A glutamine, set among isoleucine, leucine and valine side chains, is a polar landmark on the helical surface of the target, the FlgN protein from Eubacteriales. The starting design, a 69-residue minibinder with two helices, reaches it with a tyrosine. Every structure and binding effect described here is computed, not measured.

Target sequence: MTAEQYVQKLNELSAKKLEGLREIFNLTEKQGTVIVEDNIEELQKNIDAKQLQMDMIDELDQAFEVYFTRLKSLLGVTSLEDVKMADLNGTAQLKQVITSIYNITKQIQEIEGENNNKVRDILNKLSSEIRQVKQGKIVNNGYNIGSKLPQQSFYFDKKK

Starting binder: MAKDLSPEEFLKLYMKSSEEAQKAYKKEYEEAMKEYKEYKKKSGGGGLAYLYALYILFKAASLYMILSI

Co-folded model of the target and the binder:
């Protein structure tokens, strides 16, 4: 396999990875809309769809490392200083695709940060509600006959 | 797996998994950035050494996303 044939394989793998990341970007945006206190089914489906894309990308990354290692070995025999990378067909295209991958990955990471904030906010709300329920129970069963404490927190505790 | 968890338990696991992924990502990214800077300095941004260094940077970023629950 020639150096340019390896570059073509790297381009093909990178283009497939970019398409997978575009789908992950869409799913990650949707993920923010399904992060809710009582709707883990939609969130689970969303995460499963992302995992499927990530599994595919893991295979593409493994293949990329194989082909790139072989290309590196081929060029190392001829020396990297003796080979101007701009003289290999397809390297400009490969750079563009890899740059697009890097940029979309950064965008996905920003949305993941926003999604993490939503989850953190829900968990903080739930922790605060649990403390209010425990405080109401501790305050006084006798006092609670005419209590003005929020009864809706106990509503989630009552299973009949 | 997640079918056995309450919504609160699931979201706690989500945050713990995300935090662990973020720590691993930060370490891998810092190592990748060091290698990227070395390749860029040595090659002047020329060709495949630069492309490999750039690939390493985005691969480290992808590890963070791969560690979902």
């Amino acid at each position: 396999m020639t150096a340019e044939q390896y570059v073509q394989k790297l381009n093909e793998l990178s283009a497939k990875k970019l398409e997978g990341l575009r789908e992950i970007f869409n799913l990650t945006e949707k993920q923010g809309t399904v992060i809710v206190e009582d709707n883990i089914e939609e969130l689970q489906k969303n995460i499963d769809a992302k995992q499927l894309q990530m599994d595919m990308i893991d295979e593409l990354d493994q293949a990329f490392e194989v082909y790139f290692t072989r290309l590196k070995s081929l060029l190392g025999v001829t020396s990297l200083e003796d080979v101007k990378m701009a003289d290999l067909n397809g390297t400009a295209q490969l750079k563009q695709v890899i740059t697009s991958i890097y940029n979309i990955t950064k965008q996905i990471q920003e949305i993941e940060g926003e999604n993490n904030n939503k989850v953190r906010d829900i968990l903080n709300k739930l922790s605060s509600e649990i403390r209010q329920v425990k405080q109401g129970k501790i305050v006084n069963n006798g006092y609670n006959i005419g209590s003005k404490l929020p009864q809706q927190s106990f509503y989630f505790d009552k299973k009949k | 797996m997640a079918k056995d968890l309450s919504p609160e338990e699931f979201l706690k696991l989500y945050m713990k998994s995300s935090e662990e992924a973020q720590k691993a990502y930060k370490k891998e990214y810092e190592e990748a950035m060091k290698e990227y800077k070395e390749y860029k300095k040595k090659s002047g941004g020329g060709g495949l050494a630069y492309l490999y260094a750039l690939y390493i940077l985005f691969k480290a970023a992808s590890l963070y996303m791969i560690l979902s629950i």

That glutamine is the target's Gln31, and its partner is binder Tyr14. The binder's first helix also covers target Ile40, Ile47 and Val119, while its second lies against target Phe64, Phe68 and Ile98. Each mutant is compared with the baseline, the best design so far, and all substitutions are in the binder.

## Mutant 1: positions 58 and 69

F58Y with I69V gives a better predicted binder. In the second helix, Phe58 packs against target Lys17 and Ile101. Tyr58 keeps Lys17, adds Phe64 and Ile98, and hydrogen-bonds to Asp61, so a ring with a polar tip seems to suit this mixed patch. At the binder's end, Ile69 grazes target Ile47, whereas Val69 packs on Phe154 and Phe156. The pose also shifts, and neither substitution can take sole credit. Both enter the baseline.

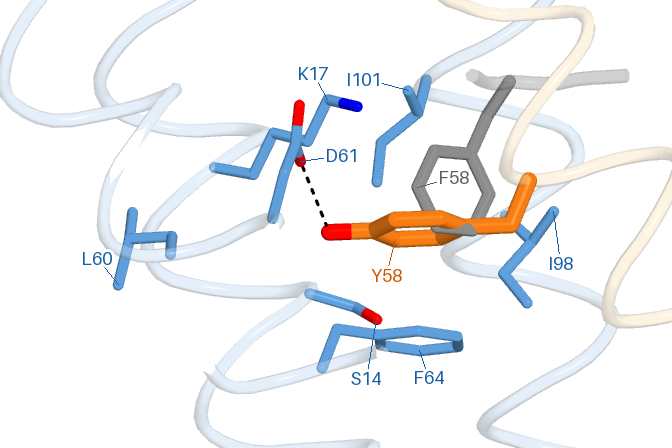
F58Y near target Lys17, Asp61 and Phe64, with the old binder overlaid on the new pose, the old side chain gray, the new one orange and target residues blue. Only one of the repeated predictions is pictured each time, with dashes for its possible hydrogen bonds; the text follows the consensus of the predictions, so the two can differ.

## Mutant 2: positions 5 and 15

L5V and M15E make a far poorer predicted binder. Loop residue Leu5 hardly reaches the target, but Met15 rests on target Asn116, Val119 and Arg120. A charge beside the valine may be costly despite the nearby arginine, though the mutant has no reliable pose in which to check this.

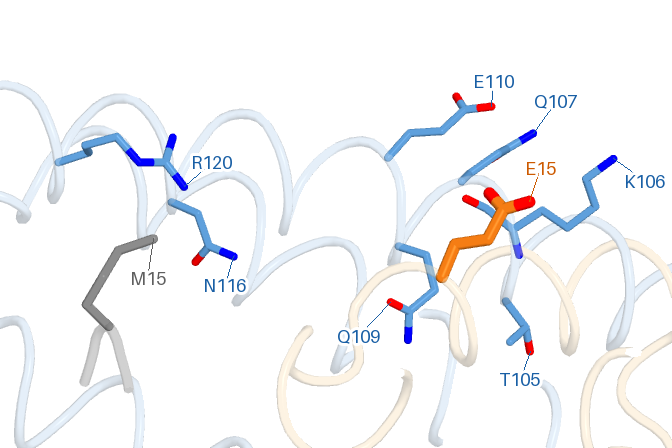
M15E overlaid on the baseline pose, with target Asn116 and Arg120.

## Mutant 3: positions 4, 61 and 67

With D4W, A61W and L67I, the design is a much poorer predicted binder, and its placement is uncertain. In the baseline, binder Asp4 is peripheral, Leu67 touches target Ile47, and Ala61 sits against target Ile101 and Tyr102. Tryptophan may simply be too large for the alanine's place.

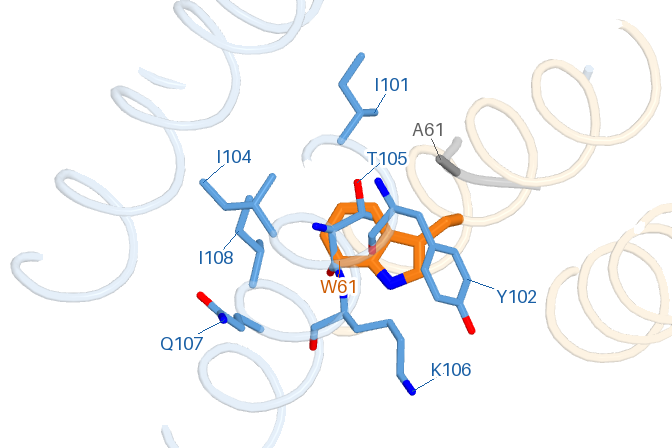
A61W overlaid on the baseline pose, with target Ile101, Tyr102 and Thr105.

## Mutant 4: positions 12 and 67

The pair K12I and L67M yields a far poorer predicted binder. Binder Lys12 normally lies on target Leu123, and Leu67 on target Ile47. Both replacements could plausibly pack there, yet no dependable pose emerges, and the contacts do not explain why.

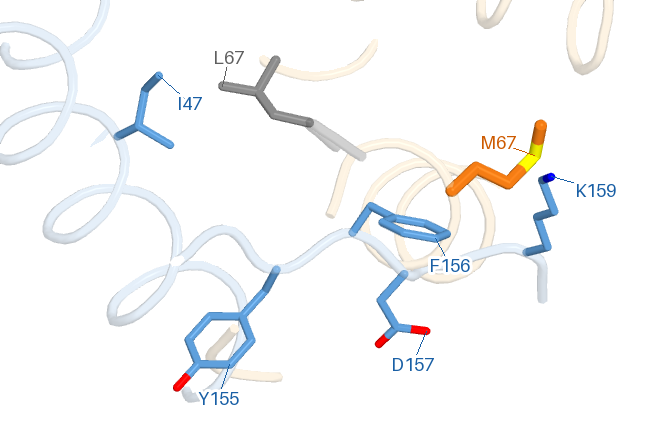
L67M overlaid on the baseline pose, with target Ile47 and Phe156.

## Mutant 5: positions 5 and 48

Introducing L5F and L48F produces a much poorer predicted binder. Phe5 gains contact with target Phe156, and Phe48 adds target Leu75 to the leucine's contact with Lys72. However, the pose shifts, and binder Phe10 leaves target Ile47 while binder Gln22 loses its hydrogen bond to target Asn116. Local gains may be outweighed by losses elsewhere.

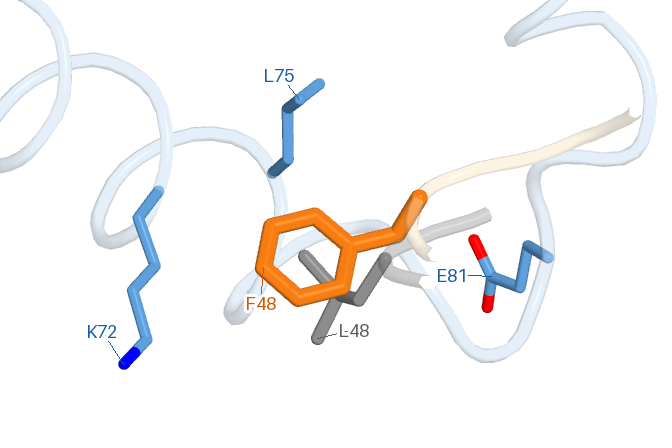
L48F with target Lys72, Leu75 and Glu81.

## Mutant 6: positions 33 and 51

The M33R and L51M mutant is a poorer predicted binder. Met33 brushes target Tyr102, but Arg33 finds no lasting partner. Leu51 packs on target Phe68, Leu71 and Met85, while Met51 keeps only Met85 and adds Leu94. The flexible methionine may seat the second helix less well, since binder Leu57 and Ala61 also lose contacts.

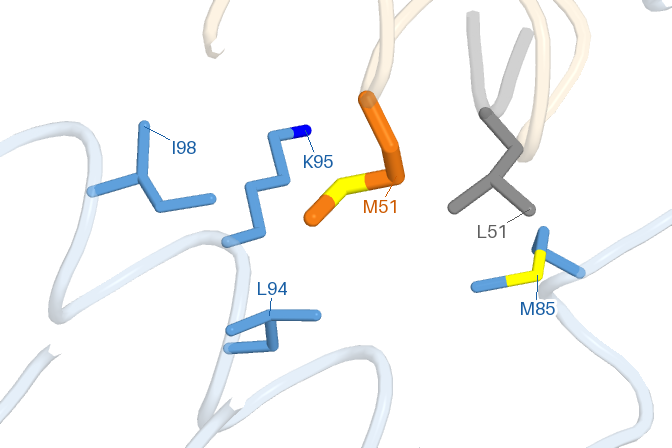
L51M with target Met85 and Leu94, the old binder overlaid on the new pose.

## Mutant 7: positions 5, 58 and 69

Together, L5Q, Y58F and V69A give a poorer predicted binder. Position 5 stays marginal. Phe58, lacking the hydroxyl, loses the hydrogen bond to target Asp61 and the packing on Phe64. The smaller Ala69 gives up target Phe154 and Phe156. This supports the reading of the first mutant, but again does not separate the two positions.

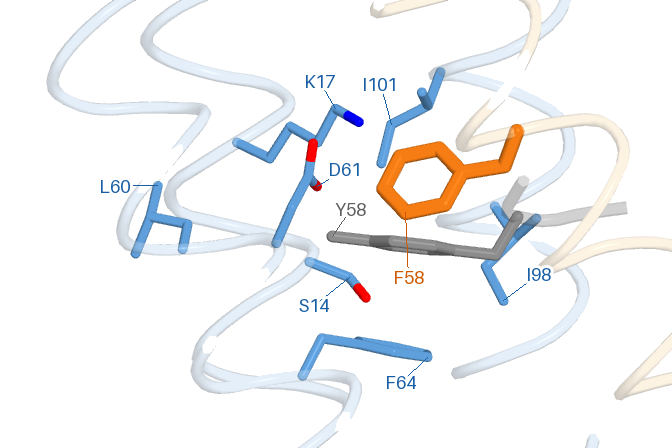
Y58F with target Lys17, Asp61, Phe64 and Ile98.

## Mutant 8: positions 2 and 14

A poorer predicted binder results from A2H and Y14L. Neither residue at position 2 engages the target much. Tyr14 hydrogen-bonds to target Gln31 and packs on Ile47 and Val119, whereas Leu14 retains only Ile47. The shorter side chain, with no polar tip, is the likelier cause.

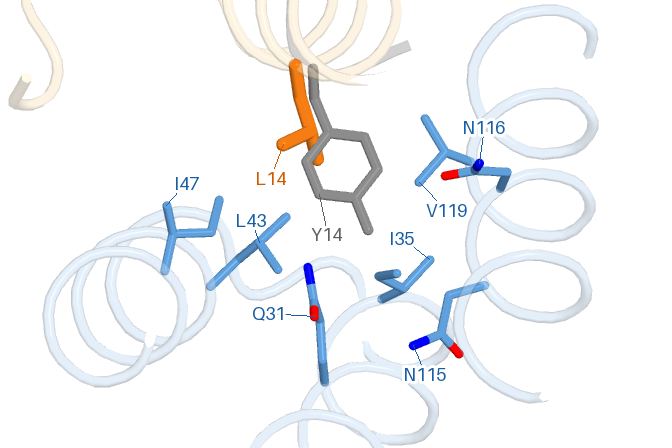
Y14L with target Gln31, Ile47 and Val119.

## Mutant 9: positions 48, 63 and 66

L48F, L63F and I66M combine into a poorer predicted binder. Leu63 nestles among target Leu21, Ile24, Met54, Thr105 and Ile108, where a rigid ring may not fit. The mutant adopts a different pose, with Phe63 on target Phe156 and Phe48 moving to target Ile130 and Val133. Met66 loses the isoleucine's packing on target Phe156.

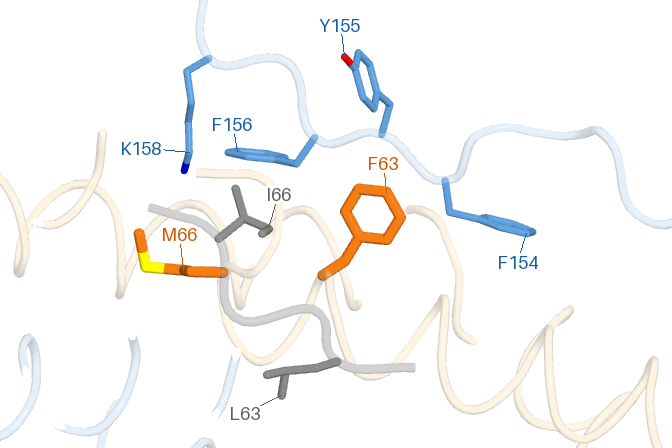
L63F and I66M with target Phe154 and Phe156, the old binder overlaid on the new pose.

## Mutant 10: positions 10 and 52

Substituting F10Q and Y52V makes the design a far poorer predicted binder. Phe10 fills a largely hydrophobic patch of target Ile40, Leu43, Gln44, Ile47 and Phe154, of which the polar Gln10 keeps only Ile40. Val52 scarcely reaches target Phe68, on which Tyr52 rests. Both helices lose packing, which probably accounts for the drop.

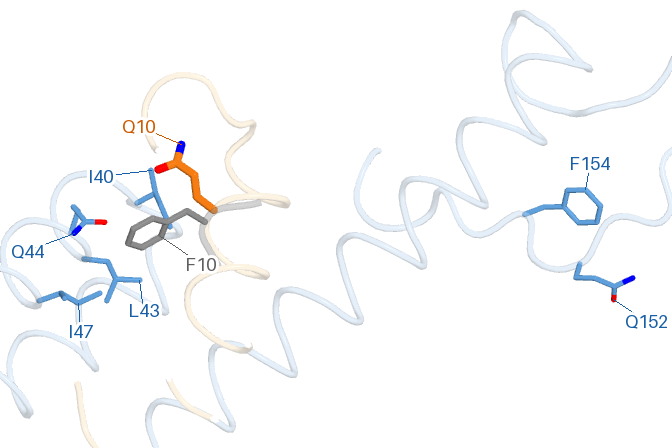
F10Q with target Ile40, Leu43, Ile47 and Phe154.

## Mutant 11: positions 1, 57 and 58

The mutant carrying M1V, L57A and Y58W is a poorer predicted binder. Position 1 contributes little either way. Trp58 keeps the hydrogen bond to target Asp61 and extends to Leu13, Ser14 and Ile101. Next door, Ala57 loses most of the leucine's hold on target Ile98 and Tyr102, and binder Glu19 loses a salt bridge to target Arg120. The tryptophan itself may therefore not be at fault.

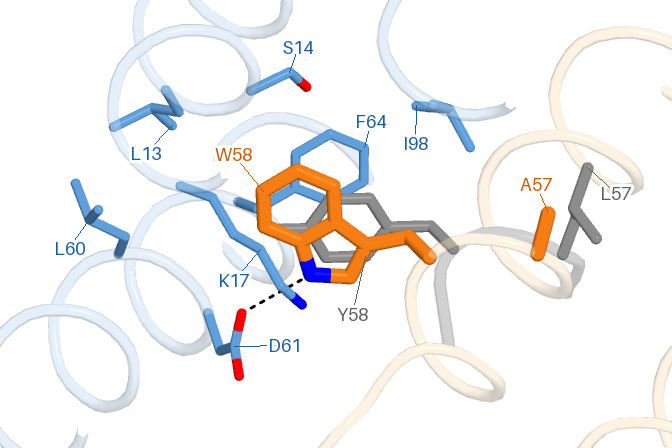
Y58W and L57A with target Leu13, Asp61 and Ile98.

## Mutant 12: positions 7, 8 and 67

P7V, E8D and L67H leave a much poorer predicted binder, with no trustworthy pose. In the baseline, binder Pro7, Glu8 and Leu67 touch target Asp38, Leu126 and Ile47, respectively. Valine and aspartate might disturb the start of the first helix, but the cause remains open.

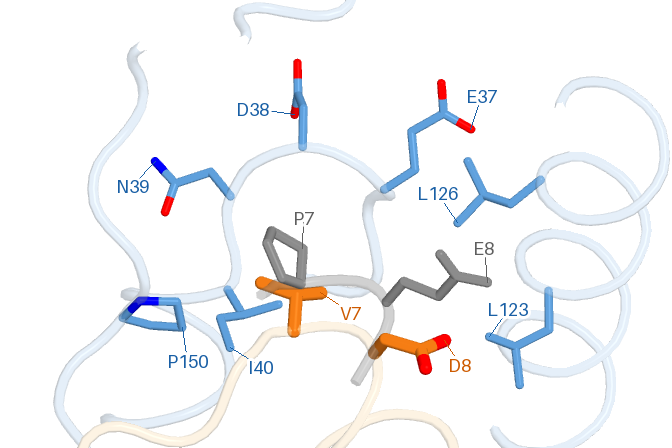
P7V and E8D overlaid on the baseline pose, with target Asp38 and Leu126.

## Mutant 13: positions 15, 29 and 52

Combining M15I, Y29F and Y52E gives a better predicted binder. Ile15 keeps the methionine's contacts with target Asn116, Val119 and Arg120. Phe29 still packs on target Tyr102, without the former hydrogen bond.

Position 52 changes most. Tyr52 only packs on target Phe68, while Glu52 also touches Ser79 and Leu80, forms a salt bridge with Lys72 and accepts a hydrogen bond from the Leu80 backbone. A carboxylate suits these two donors and may drive the gain, though it is not tested alone and the pose shifts. All three substitutions join the baseline.

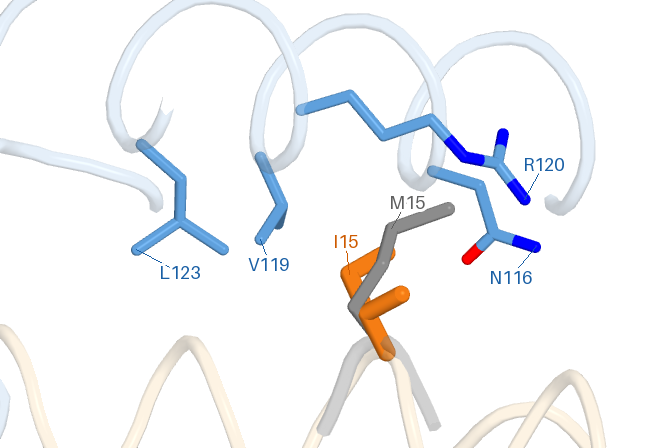
M15I with target Asn116, Val119 and Arg120.

## Mutant 14: positions 9 and 67

With E9Q and L67F, the result is a poorer predicted binder. Glu9 and Leu67 make little contact in this baseline, while Gln9 reaches target Leu149 and Phe67 reaches target Met54. In exchange, binder Leu5, Leu13 and Met33 lose target Leu149, Phe154 and Tyr102, respectively, which may be the greater cost.

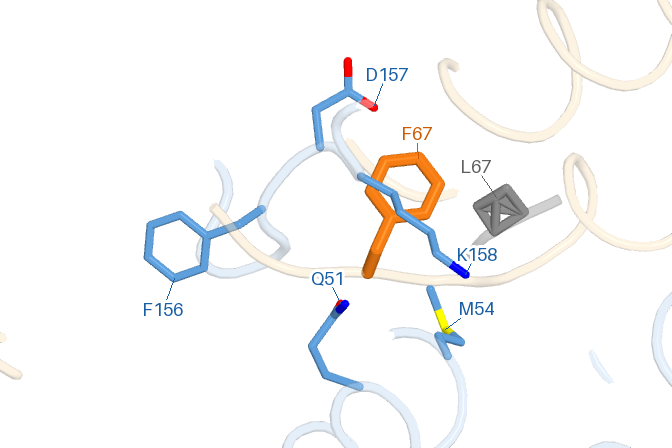
L67F with target Met54 and Phe156, the old binder overlaid on the new pose.

## Mutant 15: positions 10, 18 and 69

The set F10P, S18Q and V69E makes a far poorer predicted binder. Pro10 abandons the hydrophobic patch for target Leu149 and may distort the helix. Gln18 touches target Asn116 and Phe156 but lacks the serine's hydrogen bond to Asn116. Glu69 loses the valine's packing on target Phe154 and its backbone hydrogen bond to Lys50. Any of these could contribute.

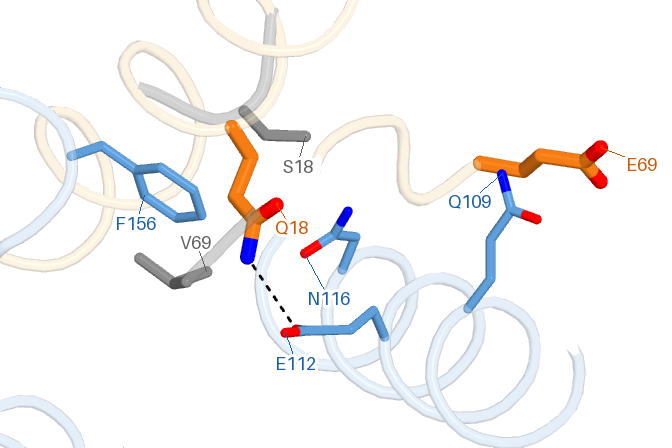
V69E and S18Q with target Gln109, Asn116 and Phe156, the old binder overlaid on the new pose.

## Mutant 16: positions 19, 25 and 52

E19L, Y25R and E52K produce a much poorer predicted binder. The pose is different: Leu19, like Glu19, makes only slight contact, while Arg25 replaces a weakly engaged tyrosine and binds target Gln51, Met54 and Asp58. Lys52 loses every steady contact that the glutamate makes. Repulsion from target Lys72 is a plausible contributor.

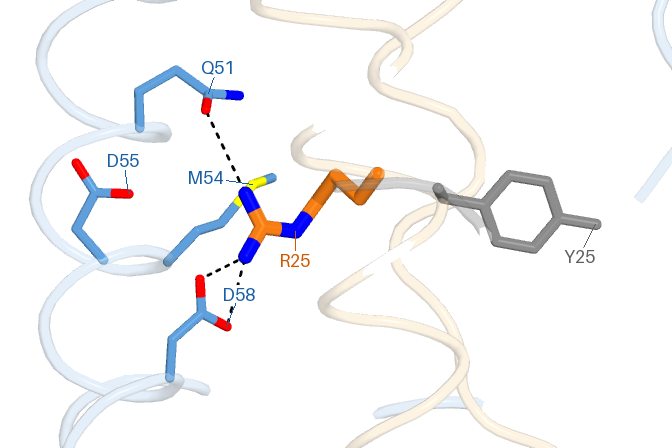
Y25R with target Gln51, Met54 and Asp58, the old binder overlaid on the new pose.

## What the target wants

The best design is mutant 13, which carries M15I, Y29F, Y52E, F58Y and I69V. It is a far better predicted binder than the start, and its interface is modelled with confidence.

Final binder: MAKDLSPEEFLKLYIKSSEEAQKAYKKEFEEAMKEYKEYKKKSGGGGLAYLEALYILYKAASLYMILSV

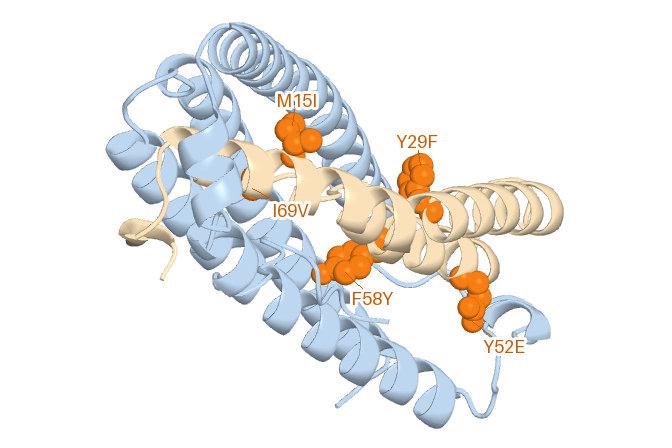
The final complex, with the target pale blue, the binder pale orange and the side chains that differ from the start as orange spheres.

On the binder's first helix, the predictions favor an aromatic ring at position 10 for the patch around target Ile47, tyrosine at 14 for target Gln31, a hydrophobic residue at 15 over target Val119, and serine at 18 for target Asn116. On the second, they favor glutamate at 52 facing target Lys72, tyrosine at 58 bridging target Asp61 and its hydrophobic neighbors, and leucines at 51 and 57. Valine at 69 suits target Phe154.

The predictions disfavor shrinking these hydrophobic anchors, placing charge at 15 or 69, reversing it at 52, and adding bulk at 48, 61 or 63. Because every mutant combines substitutions, these preferences are inferences, and a new contact is worth judging by what the rest of the modelled interface gives up for it.